The target is an HTH luxR-type domain-containing protein from Enterobacteriaceae.

Target sequence: MTKAYNLNVLRNLFPELTKMQIEVSALYSLGCTYEVIADIHHISPNTVRSHLRESTKALNVDGHESLRAVFLLRTHIHILEKVTK

Starting nanobody, numbered sequentially rather than by an antibody scheme: QVQLVESGGGLVQAGGSLRLSCAASGSLSNILLMGWYRQAPGKQRELVAAITPRGKAQYADSVKGRFTISRDNAKNTVYLQMNSLKPGDTAVYYCNLLLIRGDILYLYWGQGTQVTVSS

Every structure and effect described here is a prediction, and none rests on a binding measurement.

What happens with Thr52Glu/Gln58Lys/Leu107Tyr in the nanobody? In CDR2, Thr52 hydrogen-bonds to target Asp39, and Gln58 to target Gly31 and Thr33. In CDR3, Leu107 pairs its backbone with target Tyr5 and touches Leu30. The variant ranks far worse than the start and has no reliable pose. A glutamate beside Asp39 could be repelled, though any of the swaps may be responsible.

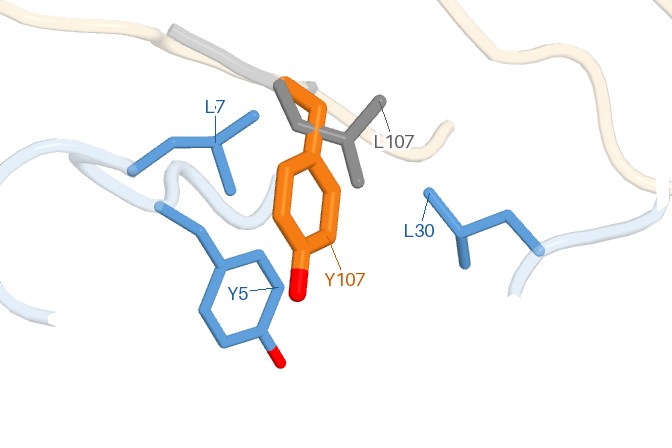
Leu107Tyr, laid onto the earlier pose near Tyr5, Leu7 and Leu30, with the old side chain gray, the new one orange and target residues blue. The close-ups each come from a single predicted structure, whose polar contacts are dashed; the discussion ignores those that don't recur across predictions.

How does Thr52Ile/Tyr108Trp fare? Thr52 bonds to target Asp39, while Tyr108 rests on target Thr2 and Ala4. The variant underperforms the start badly in silico, and its placement is uncertain. Isoleucine lacks threonine's hydroxyl, which may matter, as may tryptophan's bulk.

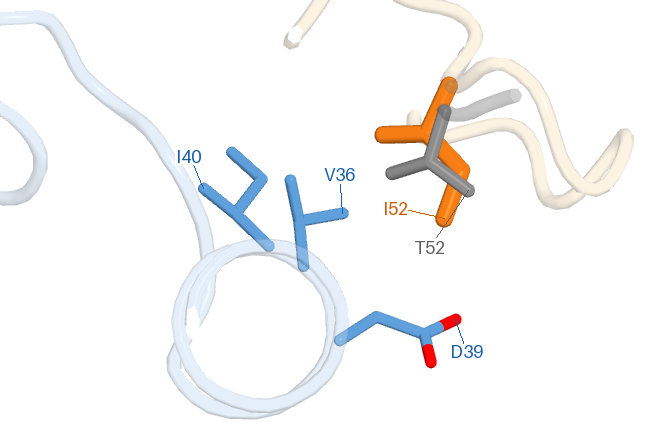
Thr52Ile near target Val36, Asp39 and Ile40.

What about Asp103Tyr/Leu107Ile? Asp103 forms a salt bridge with target Lys19, and Leu107 pairs with target Tyr5. This variant is expected to be a weaker binder than the start. The bridge disappears, Tyr103 pairs with target Leu7, and Ile107 with Lys3. CDR3 seems to slide along the target's N-terminal strand, perhaps without gaining enough packing in return.

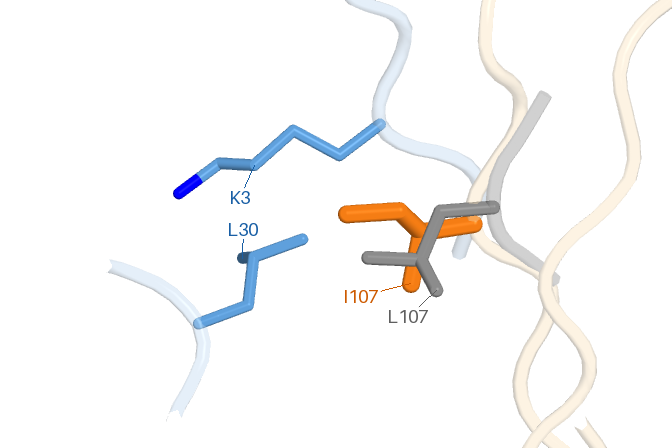
Leu107Ile near target Lys3 and Leu30, with the old binder laid onto the new pose.

What does Leu98Ile/Leu107Phe/Tyr108Gln do? Leu98 grazes target Leu7, Leu27 and Ile40, while Leu107 and Tyr108 lie along the target's strand. The variant ranks worse, so the start remains the current lead. Phe107 pairs with target Lys3 and touches Tyr5 and Leu30, Gln108 bonds to Thr2, and Ile98 stays marginal. These contacts offer no clear reason for the loss.

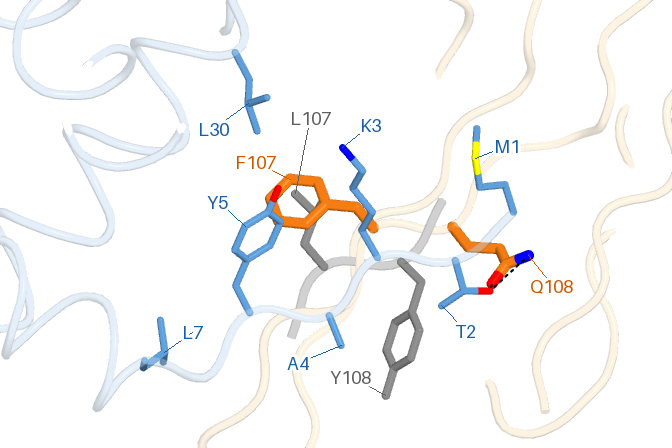
Leu107Phe and Tyr108Gln beside target Met1 to Tyr5, Leu7 and Leu30.

And Ile104Ser/Leu105Tyr/Tyr108Gln? Ile104 brushes target Asn6 and Asn8, Leu105 touches Leu7 and Glu23, and Tyr108 covers Thr2 and Ala4. The variant outperforms the start in silico and becomes the current lead. Tyr105 pairs its backbone with target Ala4 and Tyr5 and nestles among Tyr5, Leu7, Ala26 and Leu27. Ser104 meets target Lys3, Gln108 bonds to the Met1 backbone, and Asp103 loses its Lys19 bridge. The ring may anchor the shifted CDR3 between the target's strand and helix, though no swap is tested alone.

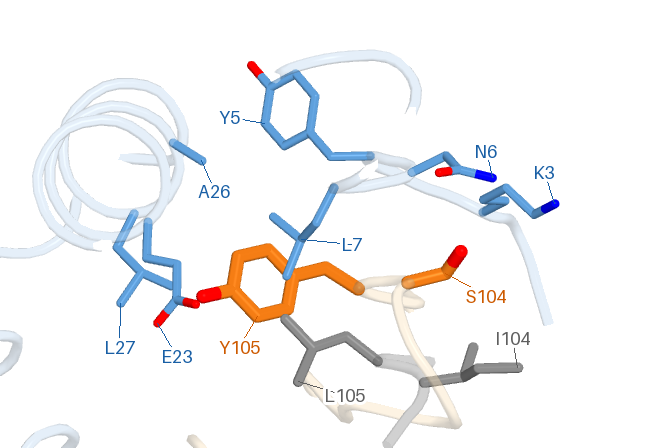
Leu105Tyr and Ile104Ser near target Lys3, Tyr5, Leu7, Ala26 and Leu27, with the old binder laid onto the new pose.

What follows from Leu33Asp/Ala57Val/Tyr105Ser? Leu33 in CDR1 touches target Val36, Ala57 barely reaches it, and Tyr105 sits between strand and helix. The swaps are expected to hurt greatly, and no dependable pose emerges. Putting a charge against a nonpolar surface and removing the ring are both plausible causes.

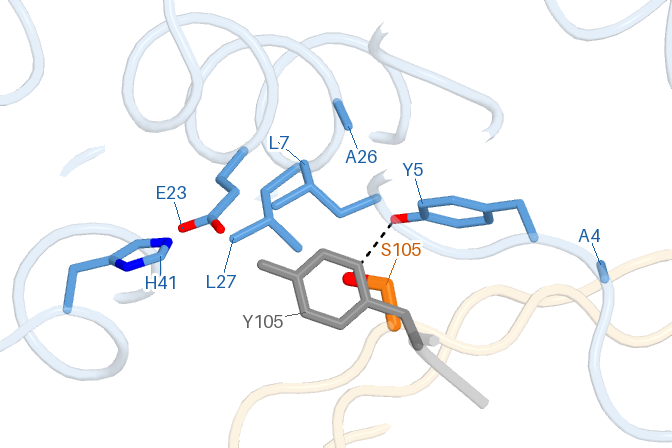
Tyr105Ser near target Tyr5, Leu7, Ala26 and Leu27.

How does Asp103Glu/Tyr105Leu/Tyr106His compare? In the current lead, Asp103 bonds to target Asn8, Tyr105 reaches Ala26 and Leu27, and Tyr106 covers Met1 to Lys3. The variant ranks far worse. Glu103 loses Asn8, Leu105 touches only Tyr5, and His106 moves to Ala4. Thinner packing along CDR3 is the likely cost.

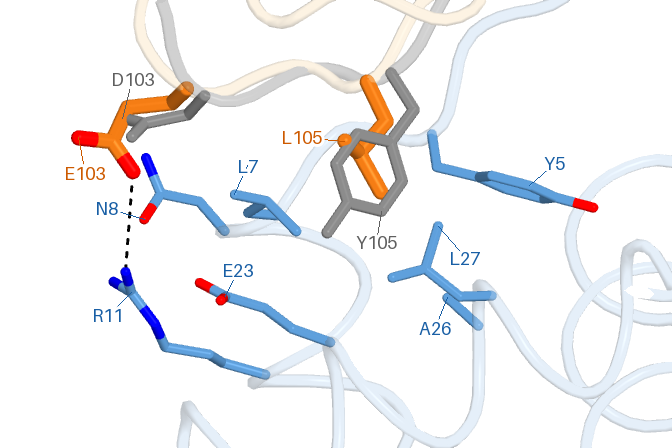
Tyr105Leu and Asp103Glu near target Tyr5, Leu7, Asn8 and Leu27.

What of Asp103Gly/Ser104Ile/Tyr105Leu? The old residues touch target Asn8, Lys3 and the patch around Leu27, respectively. A much weaker binder is expected. Gly103 keeps only its backbone bond to target Leu7, Ile104 meets Ala4 and Asn6, and Leu105 again touches just Tyr5. Leucine appears unable to span the space that tyrosine fills.

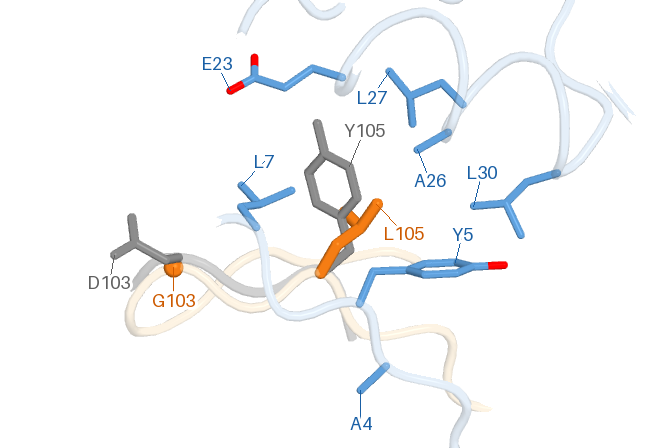
Tyr105Leu and Asp103Gly, with target Tyr5, Leu7, Ala26 and Leu27.

What comes of Leu32Val/Asp103His? Leu32 leans on target Ile40, and Asp103 bonds to target Asn8. The variant underperforms the current lead in silico. Val32 still touches Ile40, while His103 touches Asn8 without the hydrogen bond. Either the shorter side chain at 32 or the missing bond could contribute.

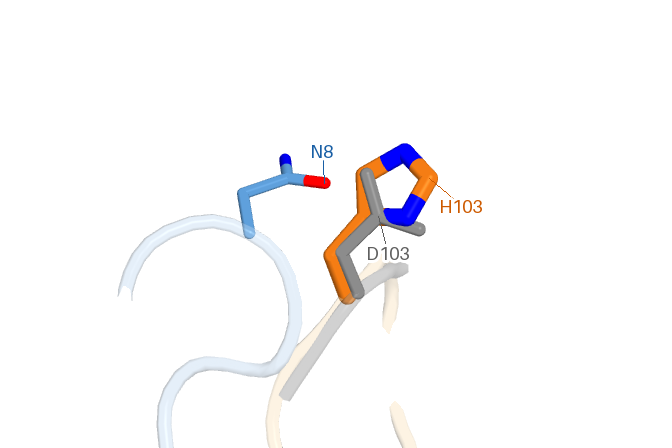
Asp103His beside target Asn8.

How does Lys56Tyr/Tyr106Phe/Leu107Lys rank? Lys56 lies against target Glu35, Val36 and Asp39, Tyr106 covers Met1 to Lys3, and Leu107 pairs with Thr2 and touches Ala4. It ranks about level with the current lead and is not kept. Tyr56 retains Glu35 and Asp39, Phe106 keeps its predecessor's contacts, and Lys107 keeps the backbone bond. The hydroxyl at 106 and the leucine at 107 both look dispensable.

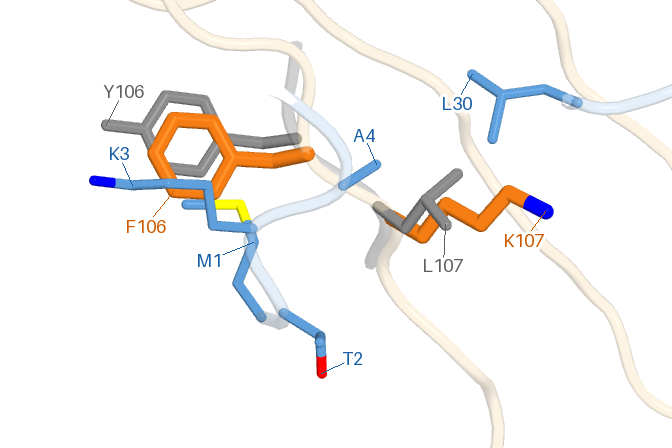
Tyr106Phe and Leu107Lys beside target Met1 to Ala4 and Leu30.

What is the effect of Thr52Val/Arg54Tyr/Ser104Val? Thr52 bonds to target Asp39, Arg54 forms a salt bridge with Asp39 and bonds to His42, and Ser104 touches Lys3. These swaps are expected to hurt severely. Val52 merely rests on Asp39, Tyr54 makes no lasting contact, and Val104 moves to target Asn6. Depriving the carboxylate of both polar partners is probably costly.

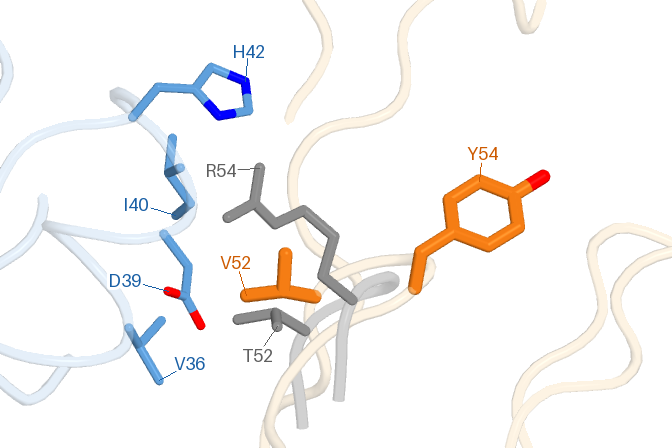
Thr52Val and Arg54Tyr near target Val36, Asp39, Ile40 and His42.

Where does Leu32Tyr/Leu99Arg/Tyr106Phe land? Leu32 touches target Ile40, Leu99 touches Met1, and Tyr106 covers Met1 to Lys3. It ranks far below the current lead. Tyr32 keeps Ile40, Arg99 finds no stable partner, and Phe106 shifts to target Ala4. Since Phe106 was tolerated earlier, suspicion falls more on the other two swaps.

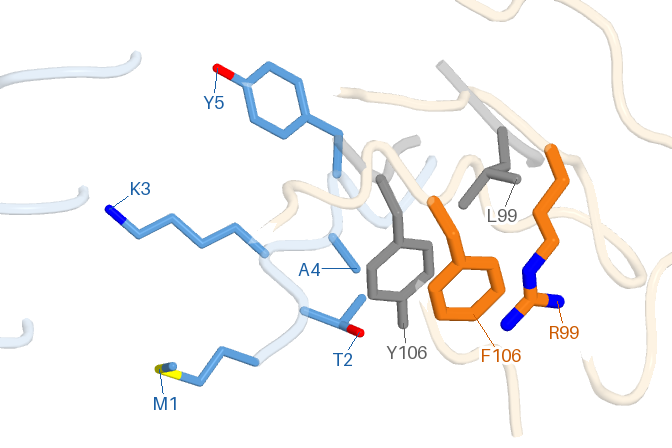
Tyr106Phe and Leu99Arg near target Met1 to Tyr5.

What does Lys56Arg/Gln58His/Leu98Ala bring? Lys56 lies on the target helix around Val36, Gln58 bonds to the backbone of target Gly31 and Thr33, and Leu98 touches Leu30. The variant underperforms heavily in silico, with no trustworthy pose. Histidine may not reproduce the amide's bonds, and alanine offers little nonpolar surface.

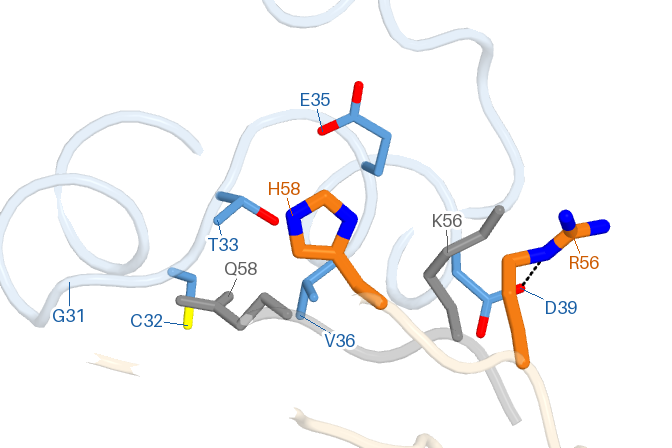
Gln58His and Lys56Arg near target Gly31 to Thr33, Glu35, Val36 and Asp39.

How about Ile100Leu/Leu107Gln? Ile100 only grazes target Leu7, and Leu107 pairs with Thr2 and touches Ala4. The variant is expected to be a stronger binder and takes over as the current lead. Leu100 remains marginal, Gln107 keeps just the backbone bond, and the nanobody's Leu99 loses target Met1. The contacts do not explain the gain.

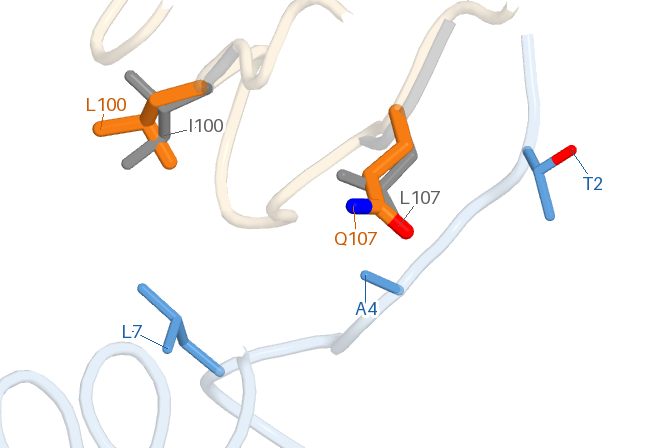
Leu107Gln and Ile100Leu near target Thr2, Ala4 and Leu7.

What happens with Ala57Gly/Asp103Glu? Ala57 skims target Val36, and Asp103 pairs with Leu7 and bonds to Asn8. The ranking is essentially unchanged, so the current lead stays. Gly57 is still peripheral, and Glu103 trades the Asn8 hydrogen bond for a salt bridge with target Arg11. The exchange may roughly cancel out.

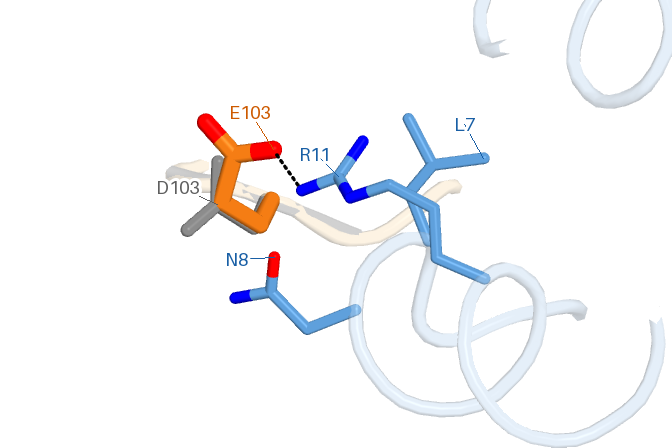
Asp103Glu near target Leu7, Asn8 and Arg11.

What does Arg54Ala/Tyr105Leu do? Arg54 holds target Asp39 and His42, while Tyr105 packs among Tyr5, Leu7, Ala26 and Leu27. The variant ranks worse than the current lead. Ala54 hardly reaches Asp39, and Leu105 keeps its backbone bonds but packs only on Tyr5. Both sites lose contacts, so their shares of the cost cannot be separated.

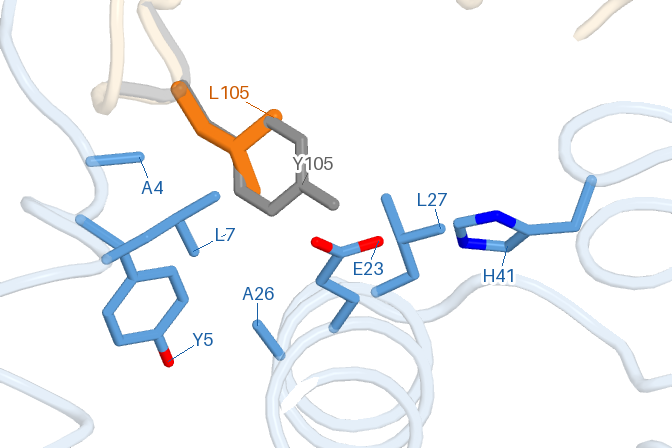
Tyr105Leu near target Tyr5, Leu7, Ala26 and Leu27.

How does Ser29Phe/Leu33Val/Asp103His perform? Ser29 has no steady partner, Leu33 touches target Val36, and Asp103 bonds to target Asn8. This variant outperforms the current lead in silico and replaces it. Phe29 also makes no steady contact, Val33 moves to target Ile40, and His103 keeps the Leu7 backbone bond and rests on Asn8. His103 appeared in an earlier losing variant, so the CDR1 swaps may matter more, but the contacts leave this open.

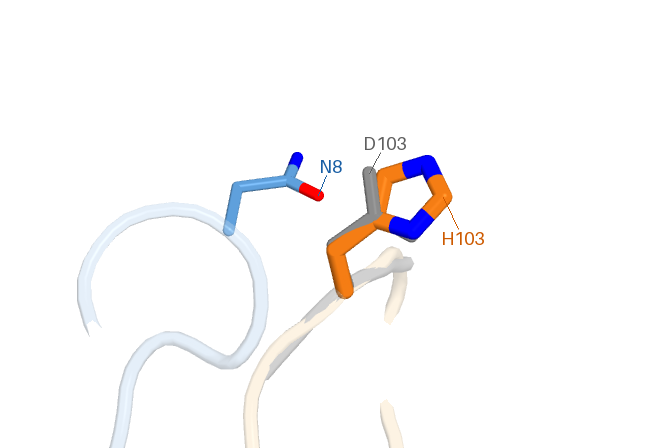
Asp103His next to target Asn8.

What about Gln58His/Leu100Trp/Gln107Val? Gln58 bonds to the backbone of target Gly31 and Thr33, Leu100 grazes Leu7, and Gln107 pairs with Thr2. The variant is expected to be a far weaker binder and is dropped. Trp100 packs on Leu7 and Val107 keeps its pairing, but His58 only touches Thr33, and neighboring Lys56 loses target Glu35 and Val36. Losing the glutamine's bonds probably loosens CDR2.

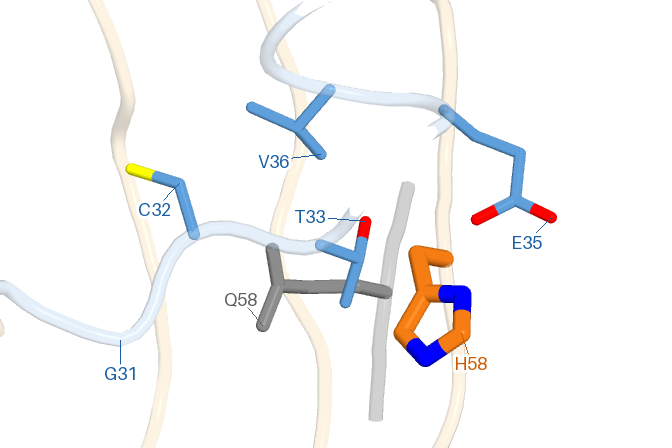
Gln58His near target Gly31, Cys32, Thr33, Glu35 and Val36.

The best design overall carries Ser29Phe/Leu33Val/Ile100Leu/Asp103His/Ile104Ser/Leu105Tyr/Leu107Gln/Tyr108Gln. It ranks far better than the start, and its interface is predicted with confidence.

Final nanobody: QVQLVESGGGLVQAGGSLRLSCAASGSLFNILVMGWYRQAPGKQRELVAAITPRGKAQYADSVKGRFTISRDNAKNTVYLQMNSLKPGDTAVYYCNLLLLRGHSYYQQWGQGTQVTVSS

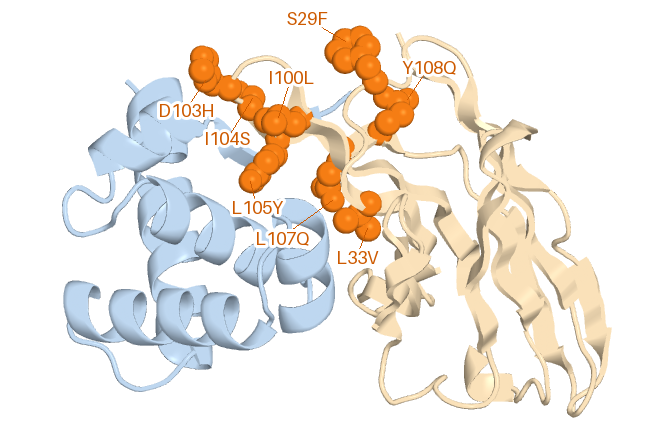
The final complex, with the target pale blue, the nanobody pale orange and side chains that differ from the start as orange spheres.

The predictions favor a binder that grips two parts of this target. Along the target's N-terminal stretch, CDR3 makes backbone bonds from positions 103, 105, 107 and 108, with tyrosine at 105 reaching target Leu7, Ala26 and Leu27. An aromatic ring at 106 covers target Met1 to Lys3, while 103 and 107 accept varied side chains. Around the target helix bearing Asp39, the predictions favor polar partners in CDR2: Thr52 and Arg54 for Asp39, and Gln58 for the backbone of Gly31 and Thr33. Aliphatic residues at binder positions 32, 33 and 98 cover target Ile40 and Leu30.

The swaps to avoid are those that shrink Tyr105, replace Thr52, Arg54 or Gln58, or put a charge at 33 or 99. Every variant with such a swap ranks worse, although each carries other swaps too, so the individual effects remain inferences.